# Substitutions in a nanobody designed against an AlpA family regulator

The target was an AlpA family phage regulatory protein from Gammaproteobacteria.

Target sequence: MLNTTPTPTEILKQYAESERFCREAERKRITTLSRSQAWQLEKQGRFPKRRKIGNTNVWLLSDLLYWIAQQEEV

Starting nanobody (VHH), numbered sequentially: QVQLQESGGGLVQPGGSLRLSCAASGSISGIFNMGWYRQAPGKQRELVAAIYINGRTLYADSVKGRFTISRDNAKNTVYLQMNSLKPEDTAVYYCTAFILRTNTDYWGQGTQVTVSS

All structures and outcomes here were computed predictions, not laboratory measurements.

## 1. F98→Y/N103→D

In the starting binder's CDR3, F98 lay against target R29 and I30, while N103 touched E26 and hydrogen-bonded to R29. The variant ranked higher and became the parent. Y98 kept the ring's contacts, and D103 formed a salt bridge with R29 as binder D105 lost its own. The new pairing may have outweighed repulsion from nearby E26, though neither substitution was tested alone.

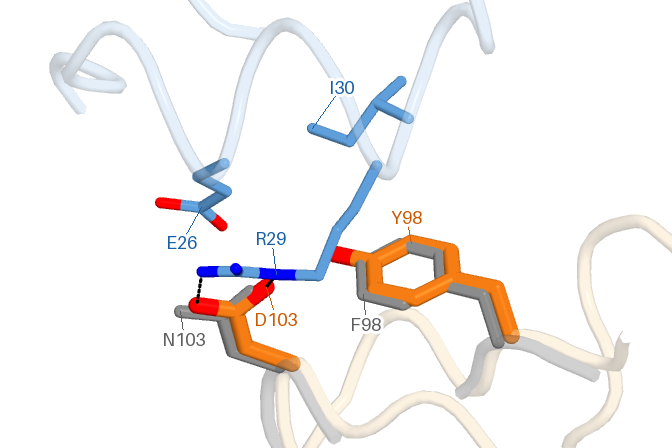
F98→Y/N103→D with target E26, R29 and I30 (old side chains gray, new ones orange, target residues blue). Here and below, any dashes link polar atoms that lie close in one sampled model; the discussion ignores those that don't recur across predictions.

## 2. Y52→E/T57→A

In CDR2, Y52 hydrogen-bonded to target T31 and T32 and touched I68, while T57 paired with the E72 backbone and contacted V74. Predicted binding was greatly reduced. No reliable complex emerged, possibly because a carboxylate suited the surface around I68 poorly.

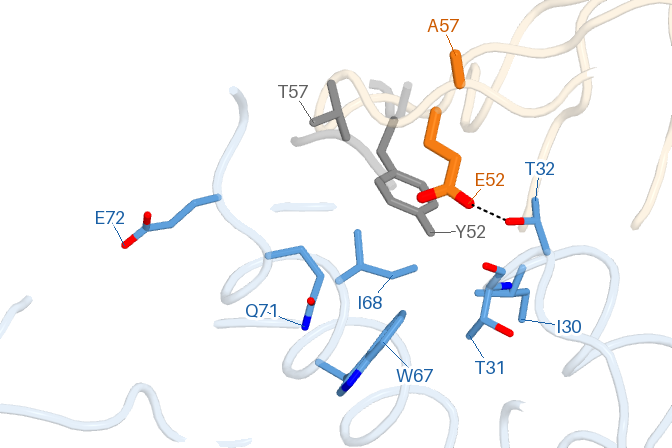
Y52→E/T57→A with target T31, T32, I68 and E72.

## 3. R56→A/Y98→V

Binder R56 hydrogen-bonded to the target backbone at A69 and Q71 and formed a salt bridge with E73. Y98 rested on target R29 and I30. The variant ranked far lower and could not be placed confidently. Shortening both side chains probably weakened two separate patches at once.

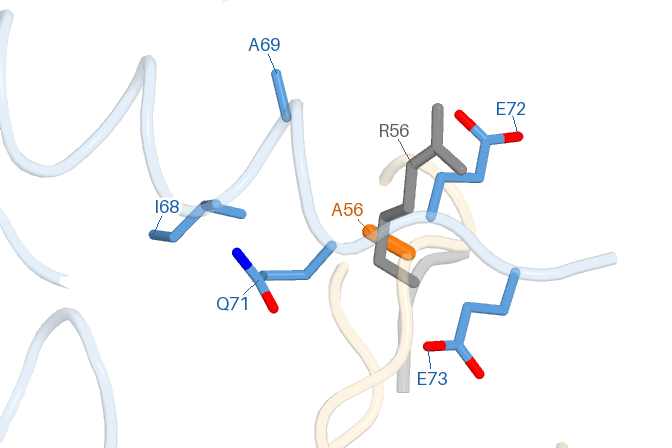
R56→A with target A69, Q71 and E73.

## 4. R56→Y/Y98→Q

These substitutions exchanged the cation beside target E73 for a ring, and the ring on R29 and I30 for an amide. Predicted binding fell sharply. The binding geometry was uncertain, so lost charge pairing and aromatic packing were only plausible causes.

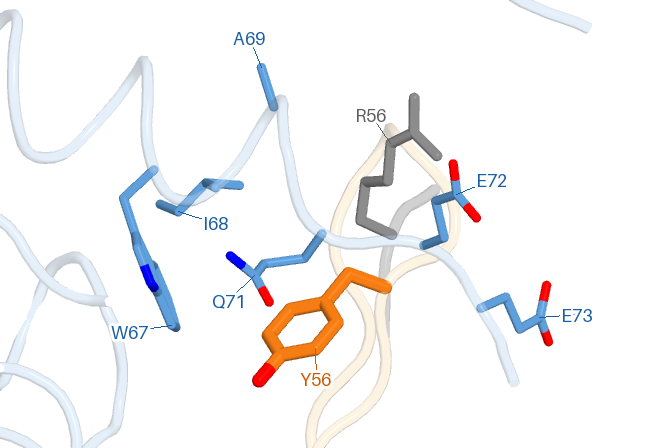
R56→Y with target W67, A69, Q71 and E73.

## 5. G55→V/R56→F

Binder G55 shared a backbone hydrogen bond with target V74, next to R56's contacts with A69 and Q71–E73. This variant ranked far below the parent. V55 touched E73, F56 lay against W67 and Q71, and binder T57 lost its backbone pairing with E72. The hydrophobic pair apparently disturbed the alignment of CDR2 with the target's tail.

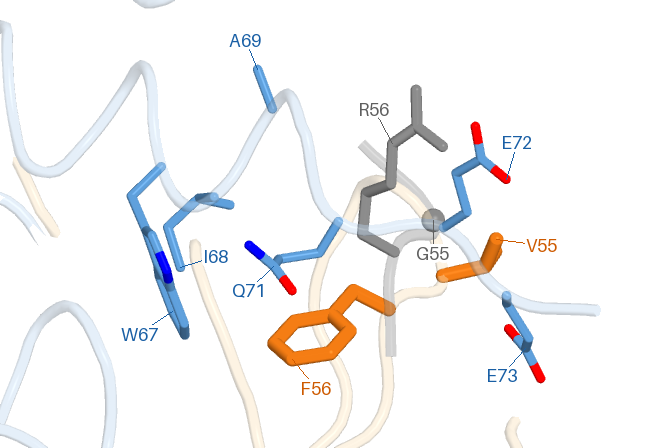
G55→V/R56→F with target W67, Q71, E72 and E73.

## 6. R56→S/Y98→L

In the parent, R56 reached target A69 and Q71–E73, and Y98 covered R29 and I30. Replacing both greatly reduced predicted binding. S56 hydrogen-bonded to target Y15 instead, L98 retained only R29, and binder N33 lost its bonds to the target backbone, suggesting that the nanobody had shifted.

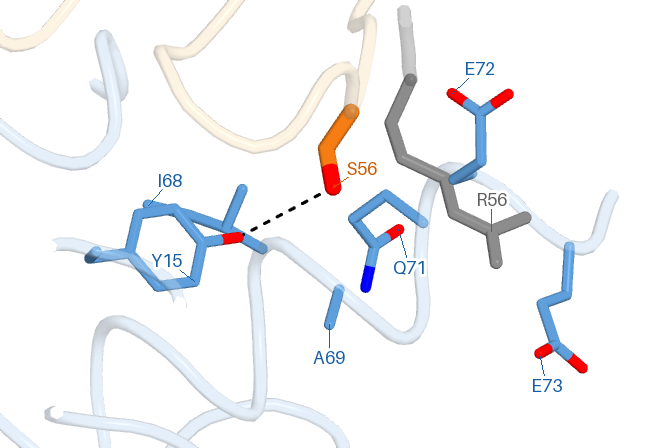
R56→S with target Y15, A69, Q71 and E73.

## 7. N33→L/D105→Q

Binder N33, in CDR1, hydrogen-bonded to the backbone of target R29 and I30, and D105, in CDR3, leaned on R29. Predicted binding improved, and both substitutions were carried forward. Q105 still touched R29, whereas the new leucine only grazed R29, I30 and T32. Binder Y52 traded its bond to T32 for one to the I30 backbone, and binder N54 gained one to Y15. The benefit may have come from this rearrangement.

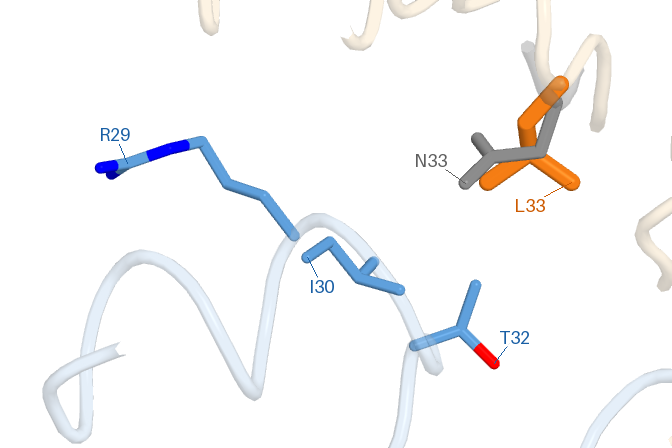
N33→L with target R29, I30 and T32.

## 8. I53→T/D103→P

I53, in CDR2, made marginal contact with target Y15, while D103 held the salt bridge to R29. The variant ranked far lower. T53 remained marginal, and P103 only brushed E26. Loss of the bridge was a likely cause, perhaps compounded by proline constraining CDR3.

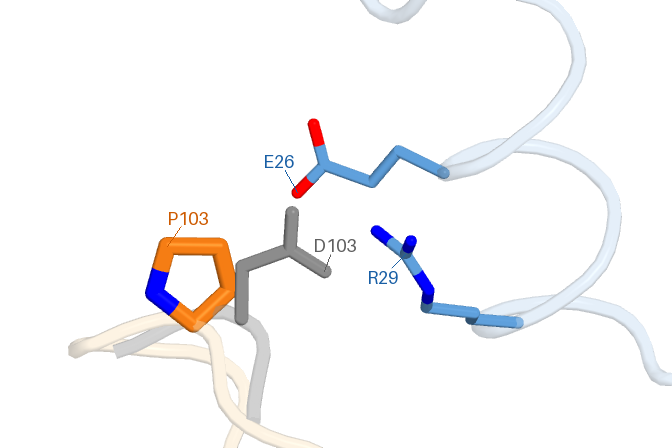
D103→P with target E26 and R29.

## 9. Y59→K/D103→L

Y59, in CDR2, had no persistent target contact, whereas D103 paired with target R29. Predicted binding was reduced. K59 also found no steady partner, and L103 merely skimmed target R20, E26 and R29. This again suggested that the acid at 103 was useful.

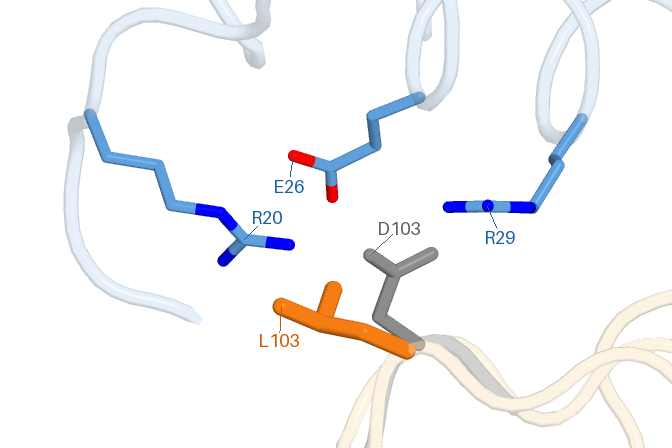
D103→L with target R20, E26 and R29.

## 10. F32→I/L58→Y

F32, in CDR1, occupied a hydrophobic patch formed by target Y15, I30, L65 and I68. L58, in CDR2, touched W67 and Q71. The pair ranked far lower, with no dependable binding geometry. Isoleucine may have covered the patch poorly, or tyrosine may have crowded its neighbors.

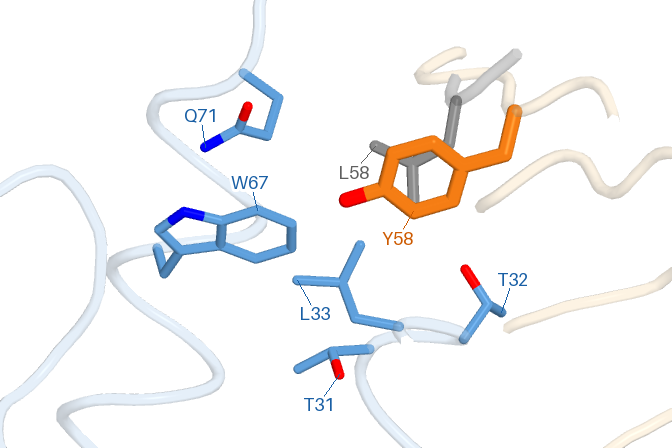
L58→Y with target T31, T32, L33, W67 and Q71.

## 11. R56→K/L58→N

In this parent, R56 still bonded to the backbone of target A69 and Q71 but touched E73 without a salt bridge. L58 lay against target W67 and Q71. The variant ranked higher and became the new parent. K56 preserved the backbone bonds and restored the E73 bridge, while N58 hydrogen-bonded to target T32 and the T31 backbone. Either added polar interaction could have contributed.

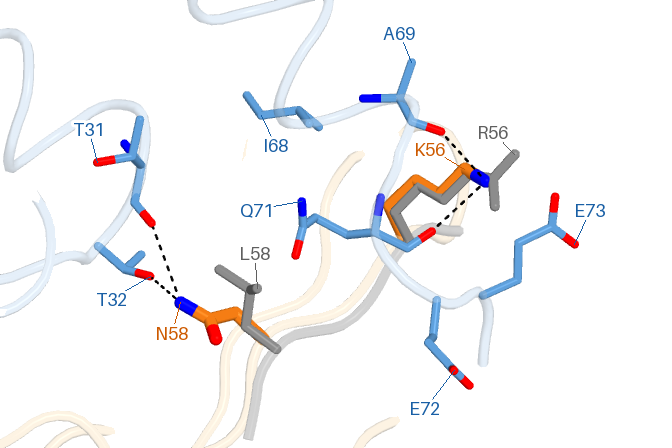
R56→K/L58→N with target T31, T32, A69, Q71 and E73.

## 12. R101→G/Q105→N

In CDR3, R101 lightly touched target E17, and Q105 rested against R29. The substitutions reduced predicted binding. G101 grazed R20 and E26, N105 scarcely reached R29, and binder D103 lost its salt bridge. A more flexible loop or the shorter amide may have displaced that pairing.

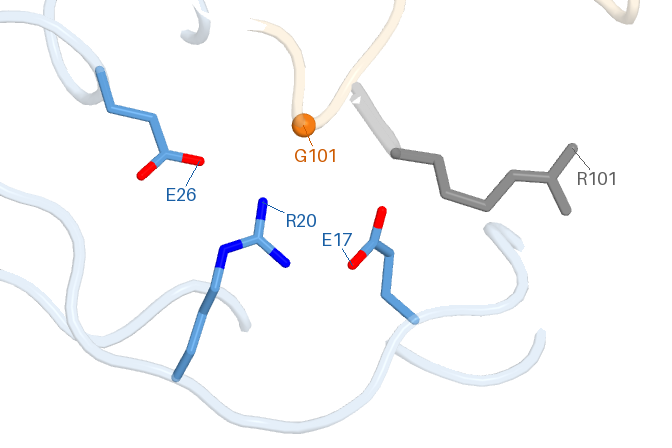
R101→G with target E17, R20 and E26.

## 13. F32→M/T57→S

Binder F32 contacted target Y15, I30, L65 and I68, while T57 bonded to the E72 backbone and touched V74. This combination ranked lower. M32 retained only Y15, and S57 kept the hydrogen bonds but lost V74. Binder K56 also lost its salt bridge. The ring and the threonine methyl probably supplied packing that their replacements could not.

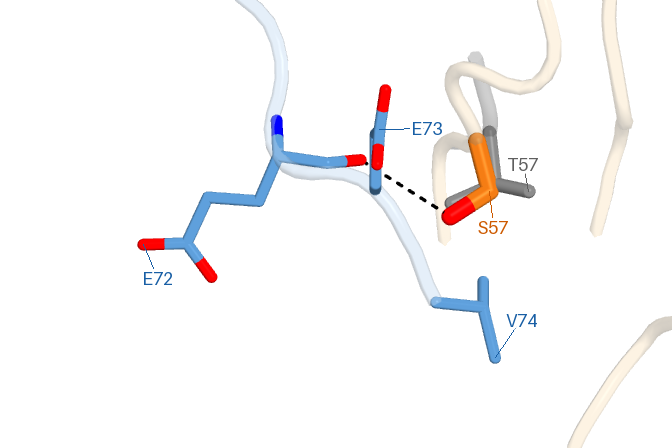
T57→S with target E72, E73 and V74.

## 14. L33→A/Y98→T

Binder L33 sat loosely beside target R29, I30 and T32, and Y98 pressed against the first two. Predicted binding was much reduced. A33 made no lasting contact, and T98 hardly reached R29. Shrinking both residues likely left this part of the target helix uncovered.

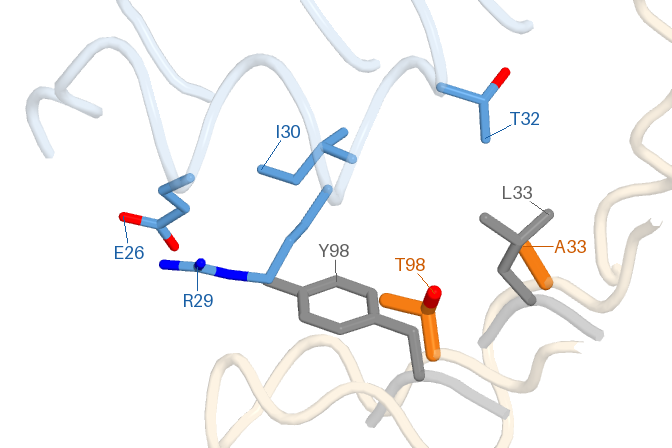
L33→A/Y98→T with target E26, R29, I30 and T32.

## 15. L33→P/A50→D

Binder L33 and the CDR2 residue A50 both brushed target T32, with L33 also near R29 and I30. The variant ranked far lower and gave no trustworthy complex. Proline may have distorted CDR1, or aspartate may have buried an unpaired charge.

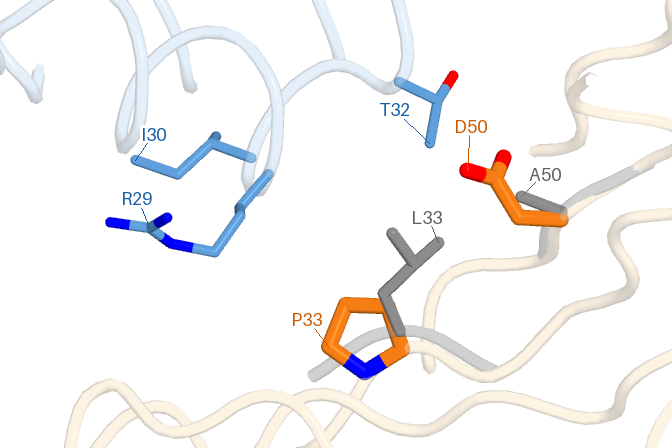
L33→P/A50→D laid onto the parent's pose, with target R29, I30 and T32.

## 16. F32→Y/L33→N

Binder F32 sat among target Y15, I30, L65 and I68, and L33 grazed R29, I30 and T32. Adding a hydroxyl and restoring the original asparagine greatly reduced predicted binding. Y32 kept the same partners and N33 regained its backbone bonds, but binder Y52 and N54 lost their bonds to I30 and Y15, respectively. The contacts did not explain so large a drop, although burying the hydroxyl may have been costly.

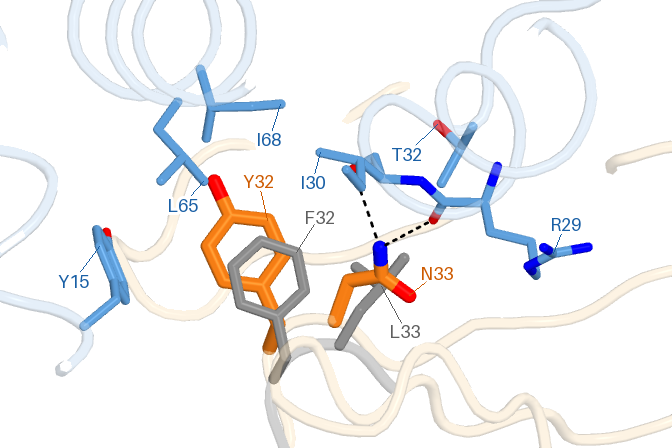
F32→Y/L33→N with target Y15, R29, I30, L65 and I68.

## 17. A50→Q/N58→T

Binder A50 lay just within reach of target T32, while N58 hydrogen-bonded to T32 and the T31 backbone. The result ranked far below the parent. Q50 bonded to T32, but T58 had no stable contact, framework L47 lost T32, and K56 lost its E73 bridge. The larger glutamine may have pushed its neighbors away, while threonine apparently could not replace the amide.

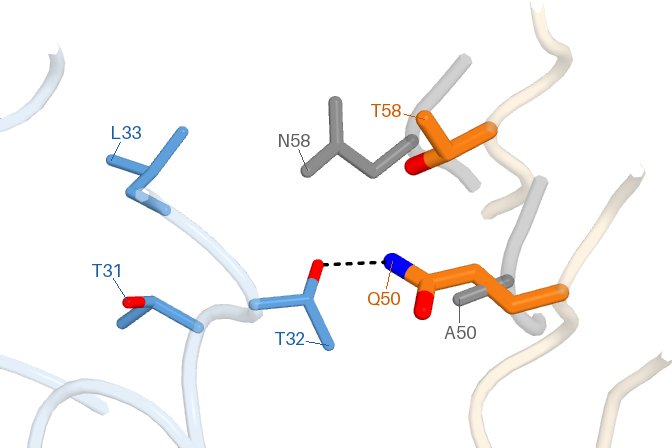
A50→Q/N58→T with target T31, T32 and L33.

## 18. L33→N/Y98→H

Binder L33 and Y98 both faced target R29 and I30, the tyrosine more closely. Predicted binding was reduced. H98 kept both contacts and N33 bonded to their backbone, yet binder Y52 and N54 lost the same bonds as in variant 16. This recurrence suggested that asparagine at 33 favored a poorer arrangement, although it was never tested alone.

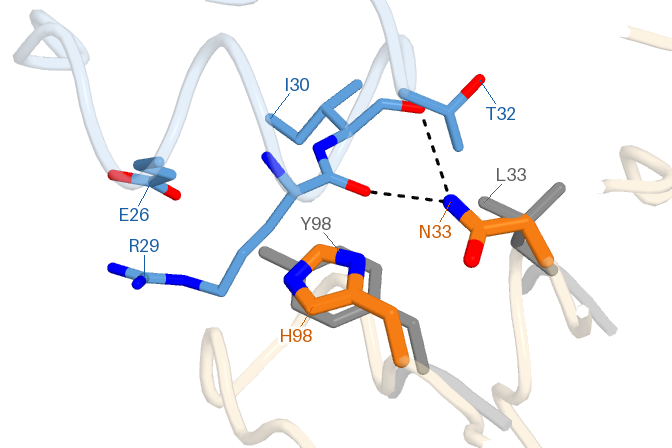
L33→N/Y98→H with target E26, R29, I30 and T32.

## Final design and target preferences

Variant 11 was the best design and ranked far above the start. It carried N33→L/R56→K/L58→N/F98→Y/N103→D/D105→Q.

Final sequence: QVQLQESGGGLVQPGGSLRLSCAASGSISGIFLMGWYRQAPGKQRELVAAIYINGKTNYADSVKGRFTISRDNAKNTVYLQMNSLKPEDTAVYYCTAYILRTDTQYWGQGTQVTVSS

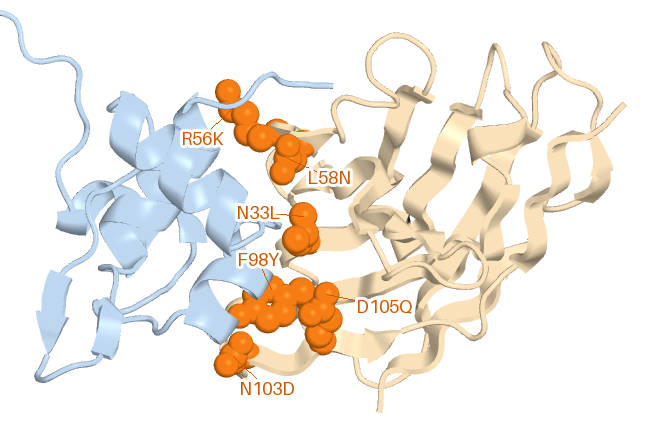
The final complex, with the target pale blue, the binder pale orange and substituted side chains as orange spheres.

Because substitutions came in pairs, preferences at single positions remained inferences. For packing, the predictions favored phenylalanine at binder position 32, against target Y15, I30, L65 and I68, and a six-membered aromatic ring at 98, over R29 and I30. They also favored retaining tyrosine at 52 beside I68. Designs with leucine at 33 fared best despite its sparse contacts.

Among polar contacts, the predictions favored an acid at 103 for target R29, a long cation at 56 for E73 and the nearby backbone, and asparagine at 58 for T31 and T32. Binder G55 and T57 supplied backbone pairing with the target's tail.

The changes to avoid, as modelled, were removing the charge at 56 or 103, replacing the aromatic rings with smaller or aliphatic groups, adding a hydroxyl at 32, putting bulk or charge at 50, and introducing proline at 33 or 103.